Recognition of an archaeal winged helix domain by a nanobody

A leucine near the amino terminus of the target offered a binder both a hydrophobic side chain to enclose and a backbone to hydrogen bond with. The target was an ArnR1-like winged helix-turn-helix domain-containing protein from Archaea, and the binder was a nanobody. All structures, and all verdicts on whether a change altered binding, were computed rather than measured.

Target sequence: MNNPGLKTLLSILQQIKQKEPITFYQLSLMRSRAYGLVSRYLKFCLKNQLIEIHSQHKGRGPYPSKKYQLSPKGHQLINIFEEEKQ

Starting nanobody: EVQLVESGGGVVQPGGSLRLSCAASGFILSDVLSYWYRQAAGIERELIATILDTGVTLYVDSVKGRFTISRDNSENTMYLQMNSLRAEDTGLYYCARPPSRYSLRSYWGQGTLVTVSS

A model of the two together, with the target as the first chain:
């Protein structure tokens, strides 16, 4: 069973939209350091083209960190909620 | 012209099943995401299920395991199979699609009524 719950998926996409471009670590902090959950959801979102890699920047450590943003498809998915508010 | 037409609603007993249909015209269903809402009287619409253009399905917890969204591309039709129905599932069910390269706005059908009562 690998498909995420829709409510949690939408919540994560909204957090990415709010703070994009965002790293895995930054998003995990917003999710109470739920690294496993965030990792699984980011992999799902990349596979289904709901998010895309914006950039890759060298952080303080030896490894570059990826920054993510919503893809056009990701924006389509969350626009459902946002249209109801207008 | 873009149209979405829901059908298959009715009155069923608790524990029963219904299959809703959403016939699309004016666009190809498999090119876009599609989703089902429901709305009970006096309550905000609730997004309950979506099917991605890839065929991947996603559900809210309240229907997961009981409802199944599917798509028949040859008929350009989306379905919602509803099993183990409960009184709280009563409401108007709408299918919808978000804005796309074919249109700058979301489209909705008129809804089909599902009543779960003994």
């Amino acid at each position: 069973m690998n498909n995420p719950g829709l409510k949690t998926l939408l919540s994560i996409l909204q957090q990415i939209k709010q703070k994009e471009p965002i790293t895995f670590y930054q998003l995990s902090l917003m999710r109470s350091r739920a690294y496993g959950l965030v990792s699984r959801y980011l992999k799902f979102c990349l596979k289904n083209q709901l998010i895309e890699i914006h950039s890759q920047h060298k952080g303080r450590g030896p490894y570059p960190s990826k920054k993510y943003q919503l893809s056009p498809k990701g924006h389509q998915l969350i626009n459902i909620f946002e249209e109801e508010k207008q | 012209e873009v149209q979405l037409v829901e059908s298959g609603g009715g009155v069923v007993q608790p524990g029963g099943s219904l299959r809703l249909s959403c016939a699309a015209s004016g666009f190809i269903l498999s090119d876009v995401l599609s989703y089902w809402y429901r709305q009970a009287a006096g309550i905000e619409r609730e997004l309950i299920a979506t099917i991605l253009d890839t065929g991947v399905t996603l559900y809210v917890d309240s229907v997961k395991g009981r409802f199944t969204i599917s798509r028949d591309n040859s008929e350009n039709t989306m379905y919602l199979q509803m099993n183990s129905l409960r009184a709280e599932d009563t409401g108007l069910y709408y299918c919808a699609r978000p804005p796309s390269r074919y249109s700058l706005r979301s489209y909705w059908g008129q809804g089909t009524l599902v009543t779960v009562s003994s």

Residues are numbered sequentially along each chain, not by an antibody scheme. In the starting model that leucine, Leu6, lay against binder Leu47, Thr50, Leu58 and Val60, and paired its backbone with that of binder Tyr59. Other CDR2 residues met target Phe44, Asn48 and Lys73, while CDR1 and CDR3 faced the target helix bearing Gln76, Leu77 and Ile80. Each round was built on, and compared with, the best design so far, called the baseline.

Round 1. The predicted consequence of L52N in CDR2 and S100G in CDR3 was greatly weakened binding. Binder Leu52 had rested against target Asn48, and Ser100 had only grazed target Gln76. The variant could not be placed reliably, so no new contacts explained the loss. Either a polar amide in place of leucine or a more flexible CDR3 could have contributed. Neither change was kept.

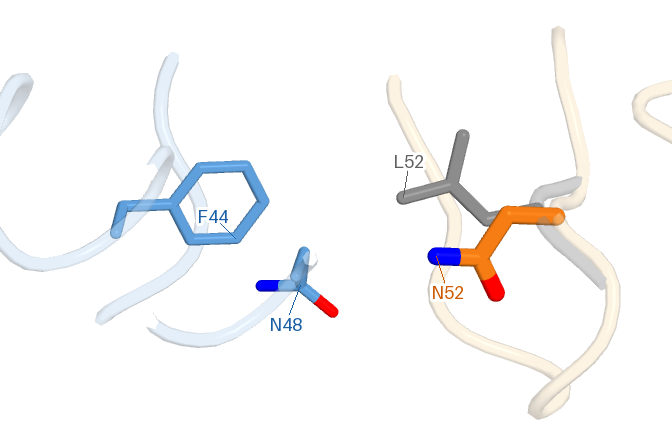
L52N, laid onto the earlier design's pose beside target Phe44 and Asn48, with the old side chain gray, the new one orange and target residues blue. In every panel, a dashed line is a polar contact in that particular model; the text goes by what most predictions agree on, which may be fewer bonds.

Round 2. The L33I change in CDR1 was predicted to help binding. Leucine had lain against target Gln76 and Leu77, whereas isoleucine met Lys73 and Leu77. Nearby, binder Tyr35 gained packing against target Leu77 and hydrogen bonds to the backbone of Gln76 and Leu77. Moving the side chain's branch closer to the main chain may have let the tyrosine settle against the helix. This design became the baseline.

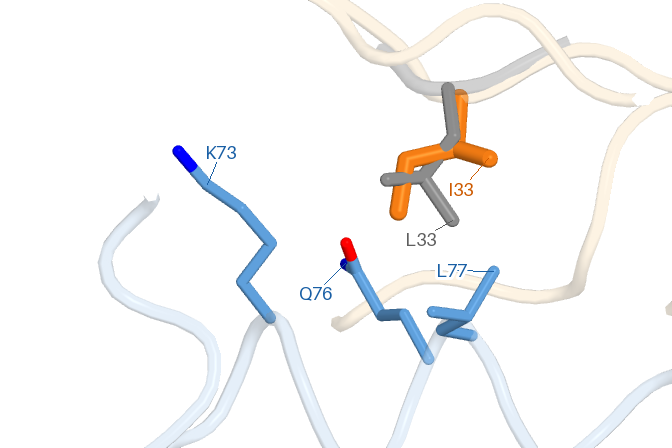
L33I beside target Lys73, Gln76 and Leu77.

Round 3. Computation placed I33Y, together with T50V and V56M in CDR2, below the baseline. Binder Tyr33 spread along the target helix from Lys73 to Ile80 and hydrogen bonded to the Lys73 backbone, but binder Tyr35 lost its recent gains. Binder Val50 and Met56 kept their predecessors' partners, target Leu6 and Phe44. The new ring may have crowded its neighbour, although no change was isolated. All were dropped.

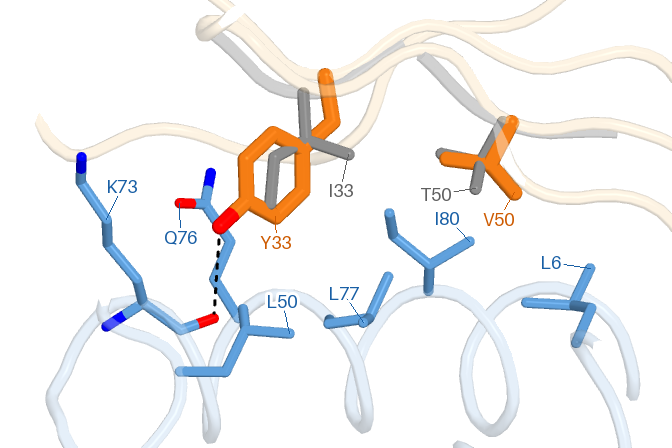
I33Y and T50V with target Leu6, Lys73, Gln76, Leu77 and Ile80.

Round 4. It seemed that R101H in CDR3 left predicted affinity about where it was. Neither arginine nor histidine made lasting contact with the target, so the positive charge probably had little part in recognition. The baseline kept Arg101.

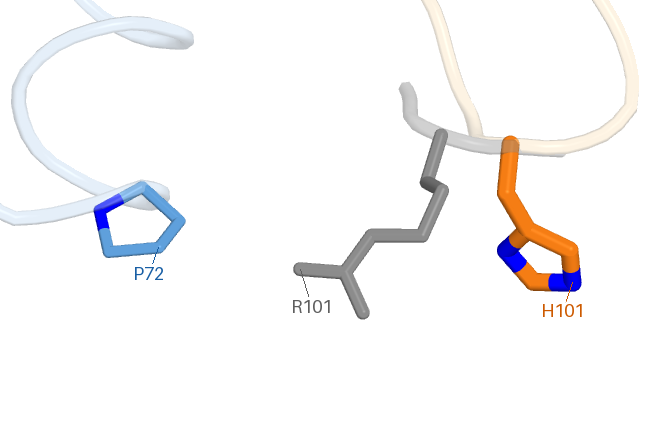
R101H shown with target Pro72.

Round 5. The computed consequence of Y35L in CDR1 and A96V in CDR3 was roughly preserved binding. Leucine, lacking a hydroxyl, gave up the tyrosine's hydrogen bonds to the target backbone and merely brushed target Leu77. Valine lost the alanine's faint contact with target Ile80. The contacts did not explain why so much could be surrendered so cheaply. The baseline stood.

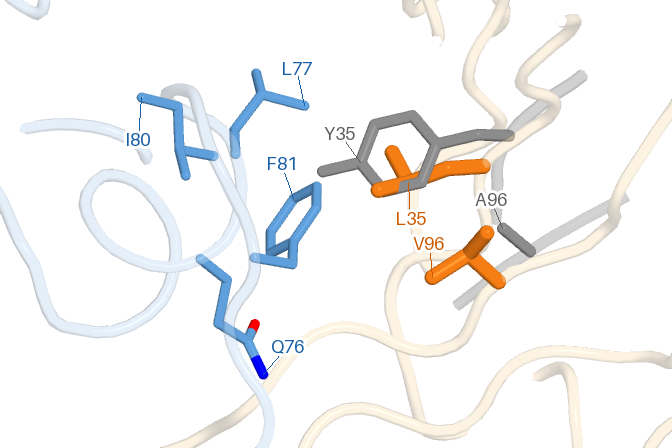
Y35L and A96V with target Gln76, Leu77, Ile80 and Phe81.

Round 6. The T57A change in CDR2 was essentially neutral for modelled binding. Both residues hydrogen bonded to target Asn3 through their own backbone, which presumably made the threonine's hydroxyl and methyl groups dispensable. The change was not carried forward.

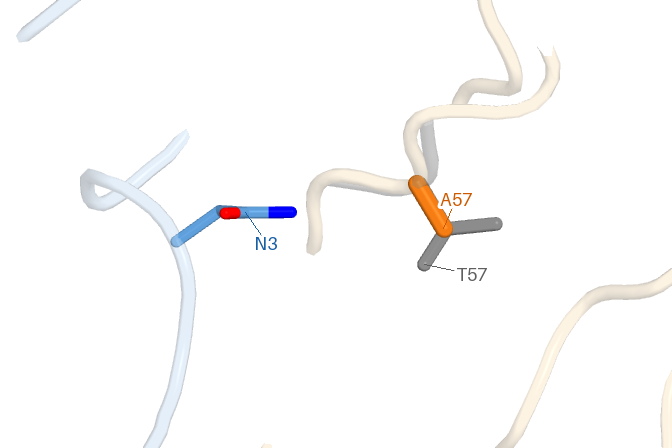
T57A beside target Asn3.

Round 7. Assessed against the target, T54S in CDR2 with P98N in CDR3 came out above the baseline in predicted binding. Serine lost the threonine's glancing contact with target Asn48 and Lys73, and asparagine touched target Gln76 more lightly than proline had. Binder Ile33 gained packing against that glutamine, while Tyr35 lost its hydrogen bond there; binder Tyr37 and Leu52 also shed contacts. This mostly thinner interface did not account for the gain. Both changes entered the baseline.

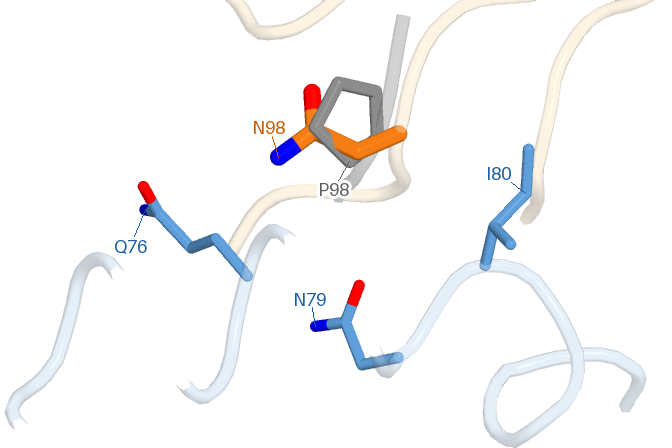
P98N with target Gln76, Asn79 and Ile80.

Round 8. P99T and L104P, both in CDR3, appeared to leave computed affinity much as before. In this baseline Pro99 lay across target Asn79, Ile80 and Glu83, of which threonine retained only Glu83. Binder Pro104 lost the leucine's slight contact with that glutamate. Binder Asn98 closed against target Gln76, perhaps in compensation. Neither change was adopted.

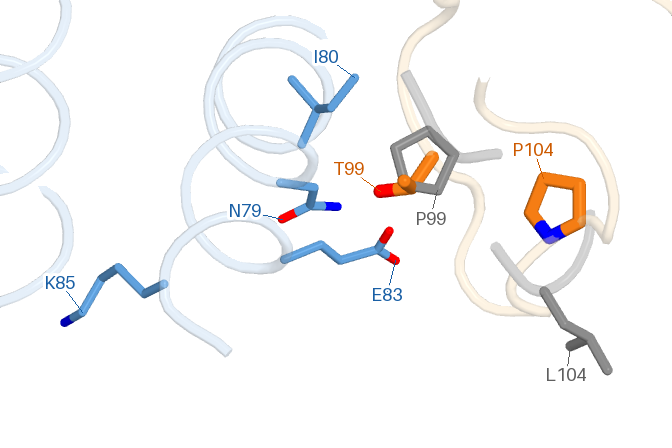
P99T and L104P with target Asn79, Ile80, Glu83 and Lys85.

Round 9. The predicted result of L52F with P99I was much weaker binding. Binder Leu52 had skimmed target Asn48 and Leu77, and the larger phenylalanine engaged target Phe44, Asn48 and Leu50. Ile99, however, kept none of the proline's contacts. Binder Ile33 moved from target Gln76 and Leu77 to Lys73, and binder Tyr35 lost its hydrogen bond to the Leu77 backbone. A poorer fit along the helix plausibly outweighed the ring's new packing, and the pair was discarded.

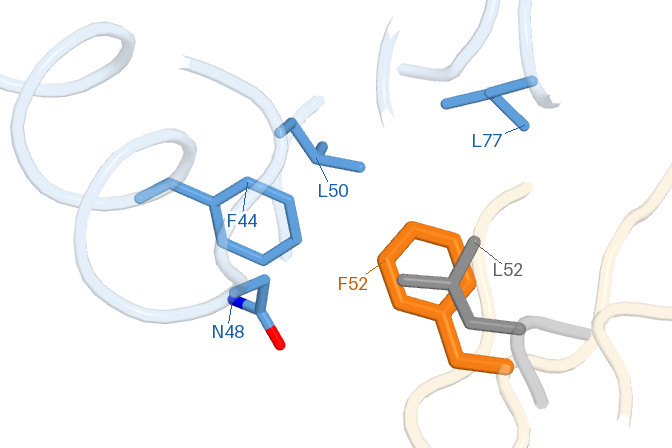
L52F among target Phe44, Asn48, Leu50 and Leu77.

Round 10. The I33F change was predicted to hurt binding. Where isoleucine had covered target Gln76 and Leu77, phenylalanine kept Leu77 and reached target Leu50 and Lys73, leaving Gln76 to binder Asn98. The contacts showed no clear defect, but a larger hydrophobic side chain here was evidently not sufficient for a gain. Ile33 remained.

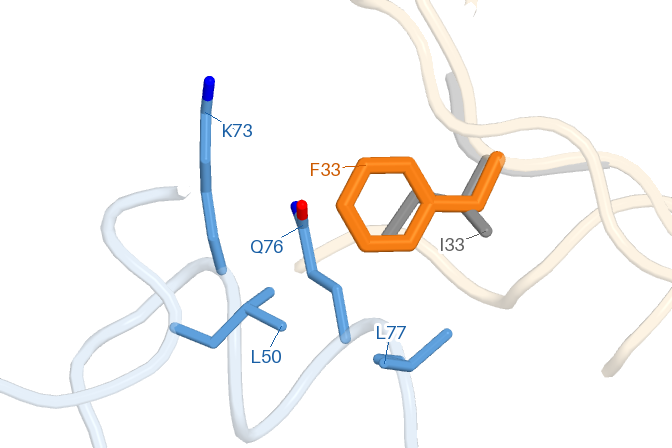
I33F beside target Leu50, Lys73, Gln76 and Leu77.

Round 11. Modelling placed L52F, combined with P99T and R105K in CDR3, far below the baseline. Binder Phe52 again met target Phe44, Asn48 and Leu50, and binder Ile33 again exchanged target Gln76 for Lys73. Thr99 replaced the proline's packing with a backbone hydrogen bond to target Gln76, and Lys105 lost a marginal contact with target Glu83. Since P99T had been tolerated in round 8, suspicion fell on how Phe52 fitted among its present neighbours. Nothing was retained.

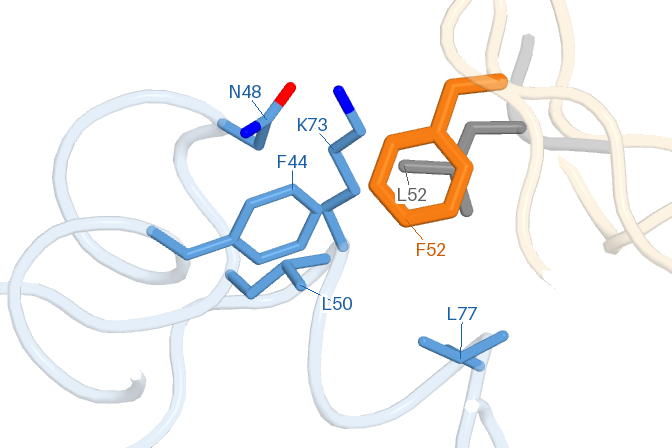
L52F with target Phe44, Asn48, Leu50, Lys73 and Leu77.

Round 12. Y59V in CDR2 and L104W in CDR3 seemed to leave predicted affinity lower. Valine preserved the backbone pairing with target Leu6. Tryptophan lay against target Gln86, where leucine had only grazed Glu83, and binder Pro99 came away from target Ile80. The bulky indole may have disturbed CDR3, though removal of the tyrosine ring could also have mattered. The baseline was unchanged.

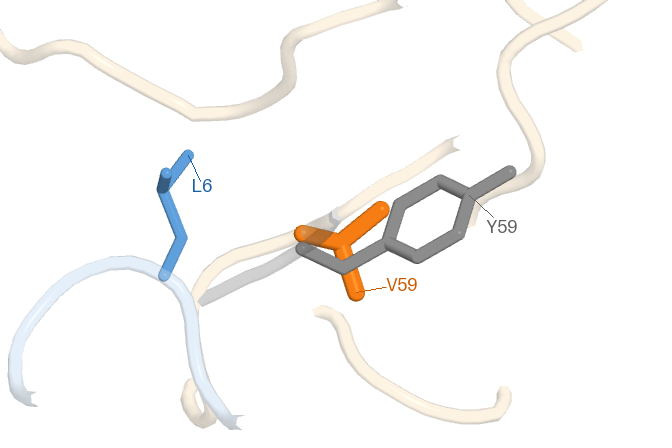
Y59V beside target Leu6.

Round 13. The computed consequence of I33F, L52F and R101H together was strengthened binding. Binder Phe33 kept the isoleucine's contacts with target Gln76 and Leu77 and added Lys73. Binder Phe52, replacing a loosely engaged leucine, packed against target Phe44, Asn48, Leu50 and, this time, Leu77. Binder Tyr37 regained target Ile80. R101H, neutral alone, still made no stable contact. The likeliest reading was that the rings, each previously part of a poorer design, positioned one another around target Leu77. All three changes entered the baseline.

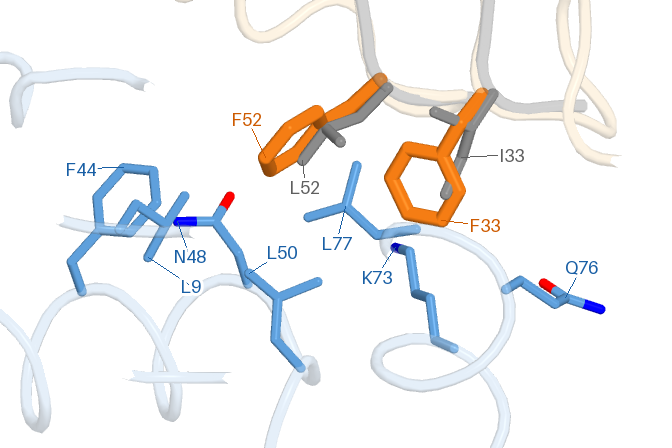
I33F and L52F with target Phe44, Asn48, Leu50, Lys73, Gln76 and Leu77.

Round 14. Y35Q, paired with R97E in CDR3, was predicted to hurt binding severely. Glutamine still touched target Ile80 but lost the tyrosine's packing and hydrogen bond at Leu77. Binder position 97 stayed at the fringe of target Ile80, which gained binder Asn98 but lost Pro99 and Trp108. Either the missing ring or the charge reversal could have loosened this hydrophobic cover. Both were set aside.

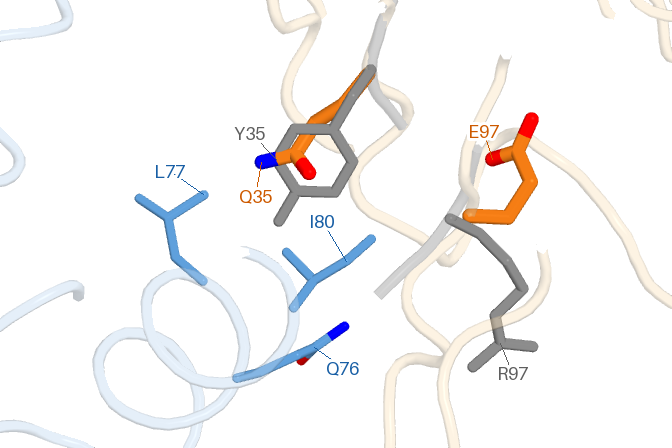
Y35Q and R97E with target Gln76, Leu77 and Ile80.

Round 15. The calculation put F33I, T57I and P99L far below the baseline. Of the target residues under Phe33, isoleucine held only Lys73. Leu99 merely skimmed the helix on which proline had rested, while Ile57 kept the backbone bond to target Asn3. Target Leu77 also lost its packing with binder Phe52 and its hydrogen bond with binder Tyr35. This fitted the idea that the phenylalanines depended on each other, although P99L might have shared the blame. The baseline stood.

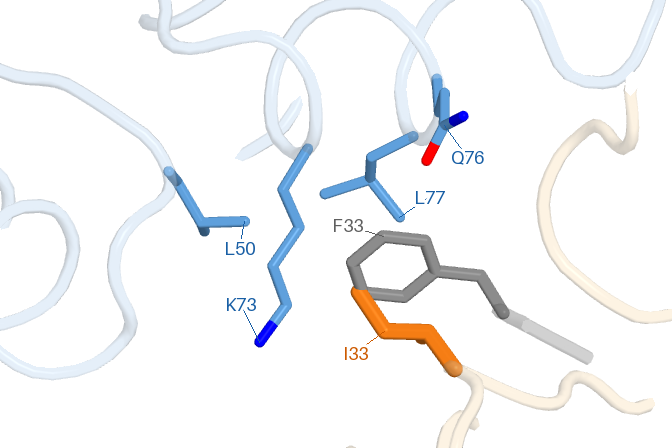
F33I beside target Leu50, Lys73, Gln76 and Leu77.

Round 16. It appeared that Y35S with F52L left modelled affinity far lower. Both aromatic rings had pressed against target Leu77; now serine scarcely reached target Ile80, and leucine scarcely reached Leu77. The nanobody shifted, gaining contacts with target Glu84 while losing some with Leu6, Ile80 and Phe81. Removing so much bulk probably left too little to seat the binder as before. The variant was dropped.

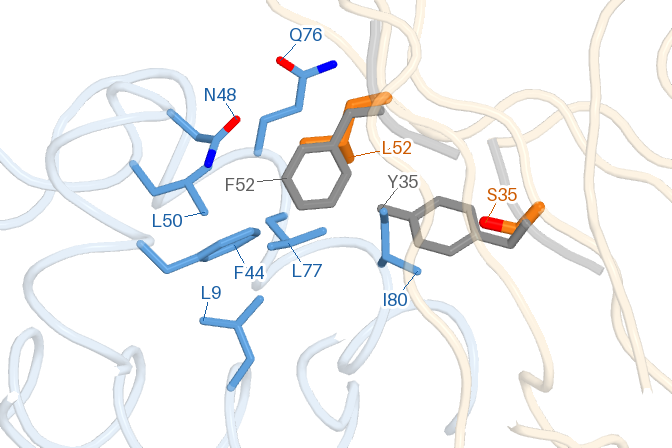
F52L and Y35S with target Phe44, Asn48, Leu50, Leu77 and Ile80.

Round 17. The expected consequence of Y35L with A96F was weakened binding. Both new side chains packed against target Ile80, which alanine had hardly touched, but leucine could not replace the tyrosine's hydrogen bond to target Leu77. Binder Phe52 also lost Leu77, and binder Tyr37 moved from target Ile80 to Glu84. Y35L had been tolerated in round 5, so the bulk of Phe96 or the altered surroundings may have made the difference. Neither change was kept.

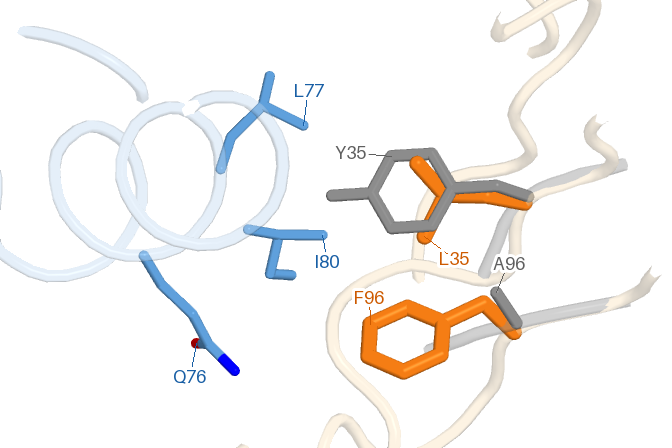
Y35L and A96F with target Gln76, Leu77 and Ile80.

Round 18. The F33L, F52L and R105K changes hurt predicted binding greatly. Binder Leu33 touched the same target residues as phenylalanine, but Leu52 retained only target Asn48, giving up Phe44, Leu50 and Leu77. Binder Tyr35 lost its hydrogen bond, and position 105 had no stable contact before or after. The leucines were probably too small to fill the surface the rings had shared. The baseline remained.

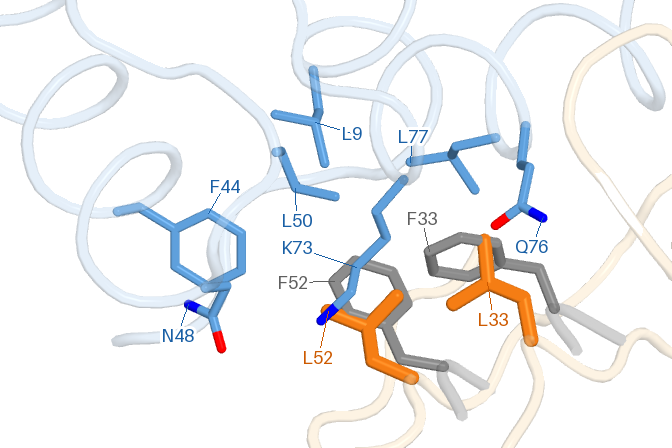
F33L and F52L with target Phe44, Asn48, Leu50, Lys73, Gln76 and Leu77.

Round 19. Computation placed F33L with N98P far below the baseline. Binder Leu33 kept target Lys73 and Leu77 but released Gln76, which Pro98 engaged more closely than asparagine had. Binder Tyr35 again lost its hydrogen bond, and binder Leu47 and Pro99 parted from target Phe81 and Asn79, respectively. Phe52 seemed once more to need its aromatic partner, though the proline's effect could not be separated. Neither change was adopted.

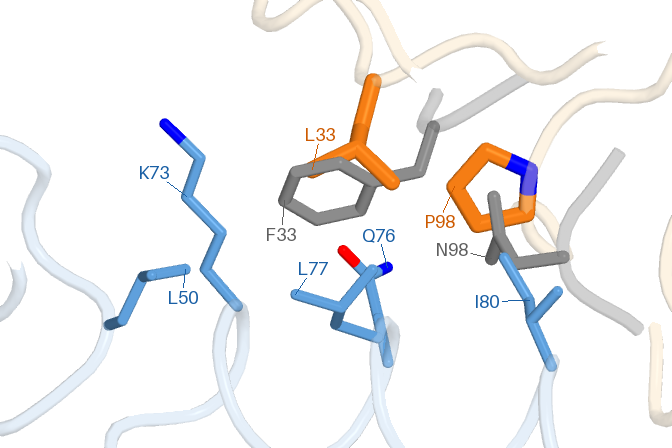
F33L and N98P with target Leu50, Lys73, Gln76, Leu77 and Ile80.

The best design was that of round 13, which differed from the start by L33F, L52F, T54S, P98N and R101H. Its predicted binding was far better than the starting nanobody's, and its interface was modelled with moderate confidence.

Final nanobody: EVQLVESGGGVVQPGGSLRLSCAASGFILSDVFSYWYRQAAGIERELIATIFDSGVTLYVDSVKGRFTISRDNSENTMYLQMNSLRAEDTGLYYCARNPSHYSLRSYWGQGTLVTVSS

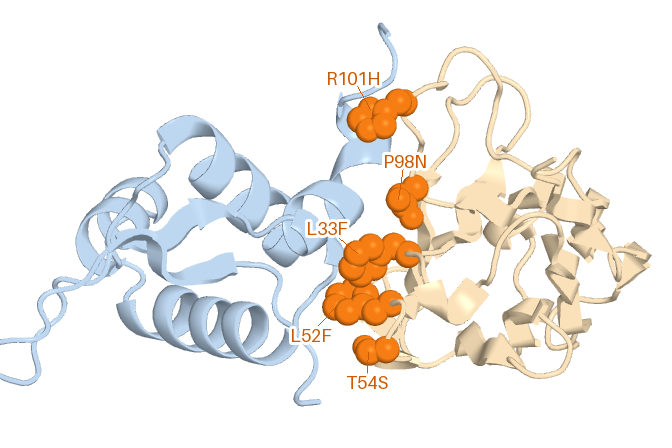
The whole final complex, with the target pale blue, the binder pale orange and the side chains that differ from the start as orange spheres.

For this target, the predictions favored a close hydrophobic fit around its Leu77, supplied by phenylalanines at binder positions 33 and 52 together. The first lay along target Lys73 and Gln76, and the second reached across to target Phe44, Asn48 and Leu50. Beside that pair they favored tyrosine at binder position 35, able both to pack and to hydrogen bond to the helix backbone, and a compact proline at 99 against target Asn79, Ile80 and Glu83. Those preferences were less certain, because they came from combined changes and both positions had tolerated a substitution earlier.

The favored design also kept binder Leu47, Thr50, Leu58 and Val60 around target Leu6, backbone hydrogen bonds from binder positions 57 and 59, and a salt bridge from binder Asp53 to target Lys73, though most of these were never tested singly. Binder positions 57 and 101 tolerated the single changes tried. The predictions argued against installing either phenylalanine without the other, shrinking the aromatic group once it was assembled, and adding bulk that won new contacts at the expense of a neighbour's hold on target Leu77 or Ile80.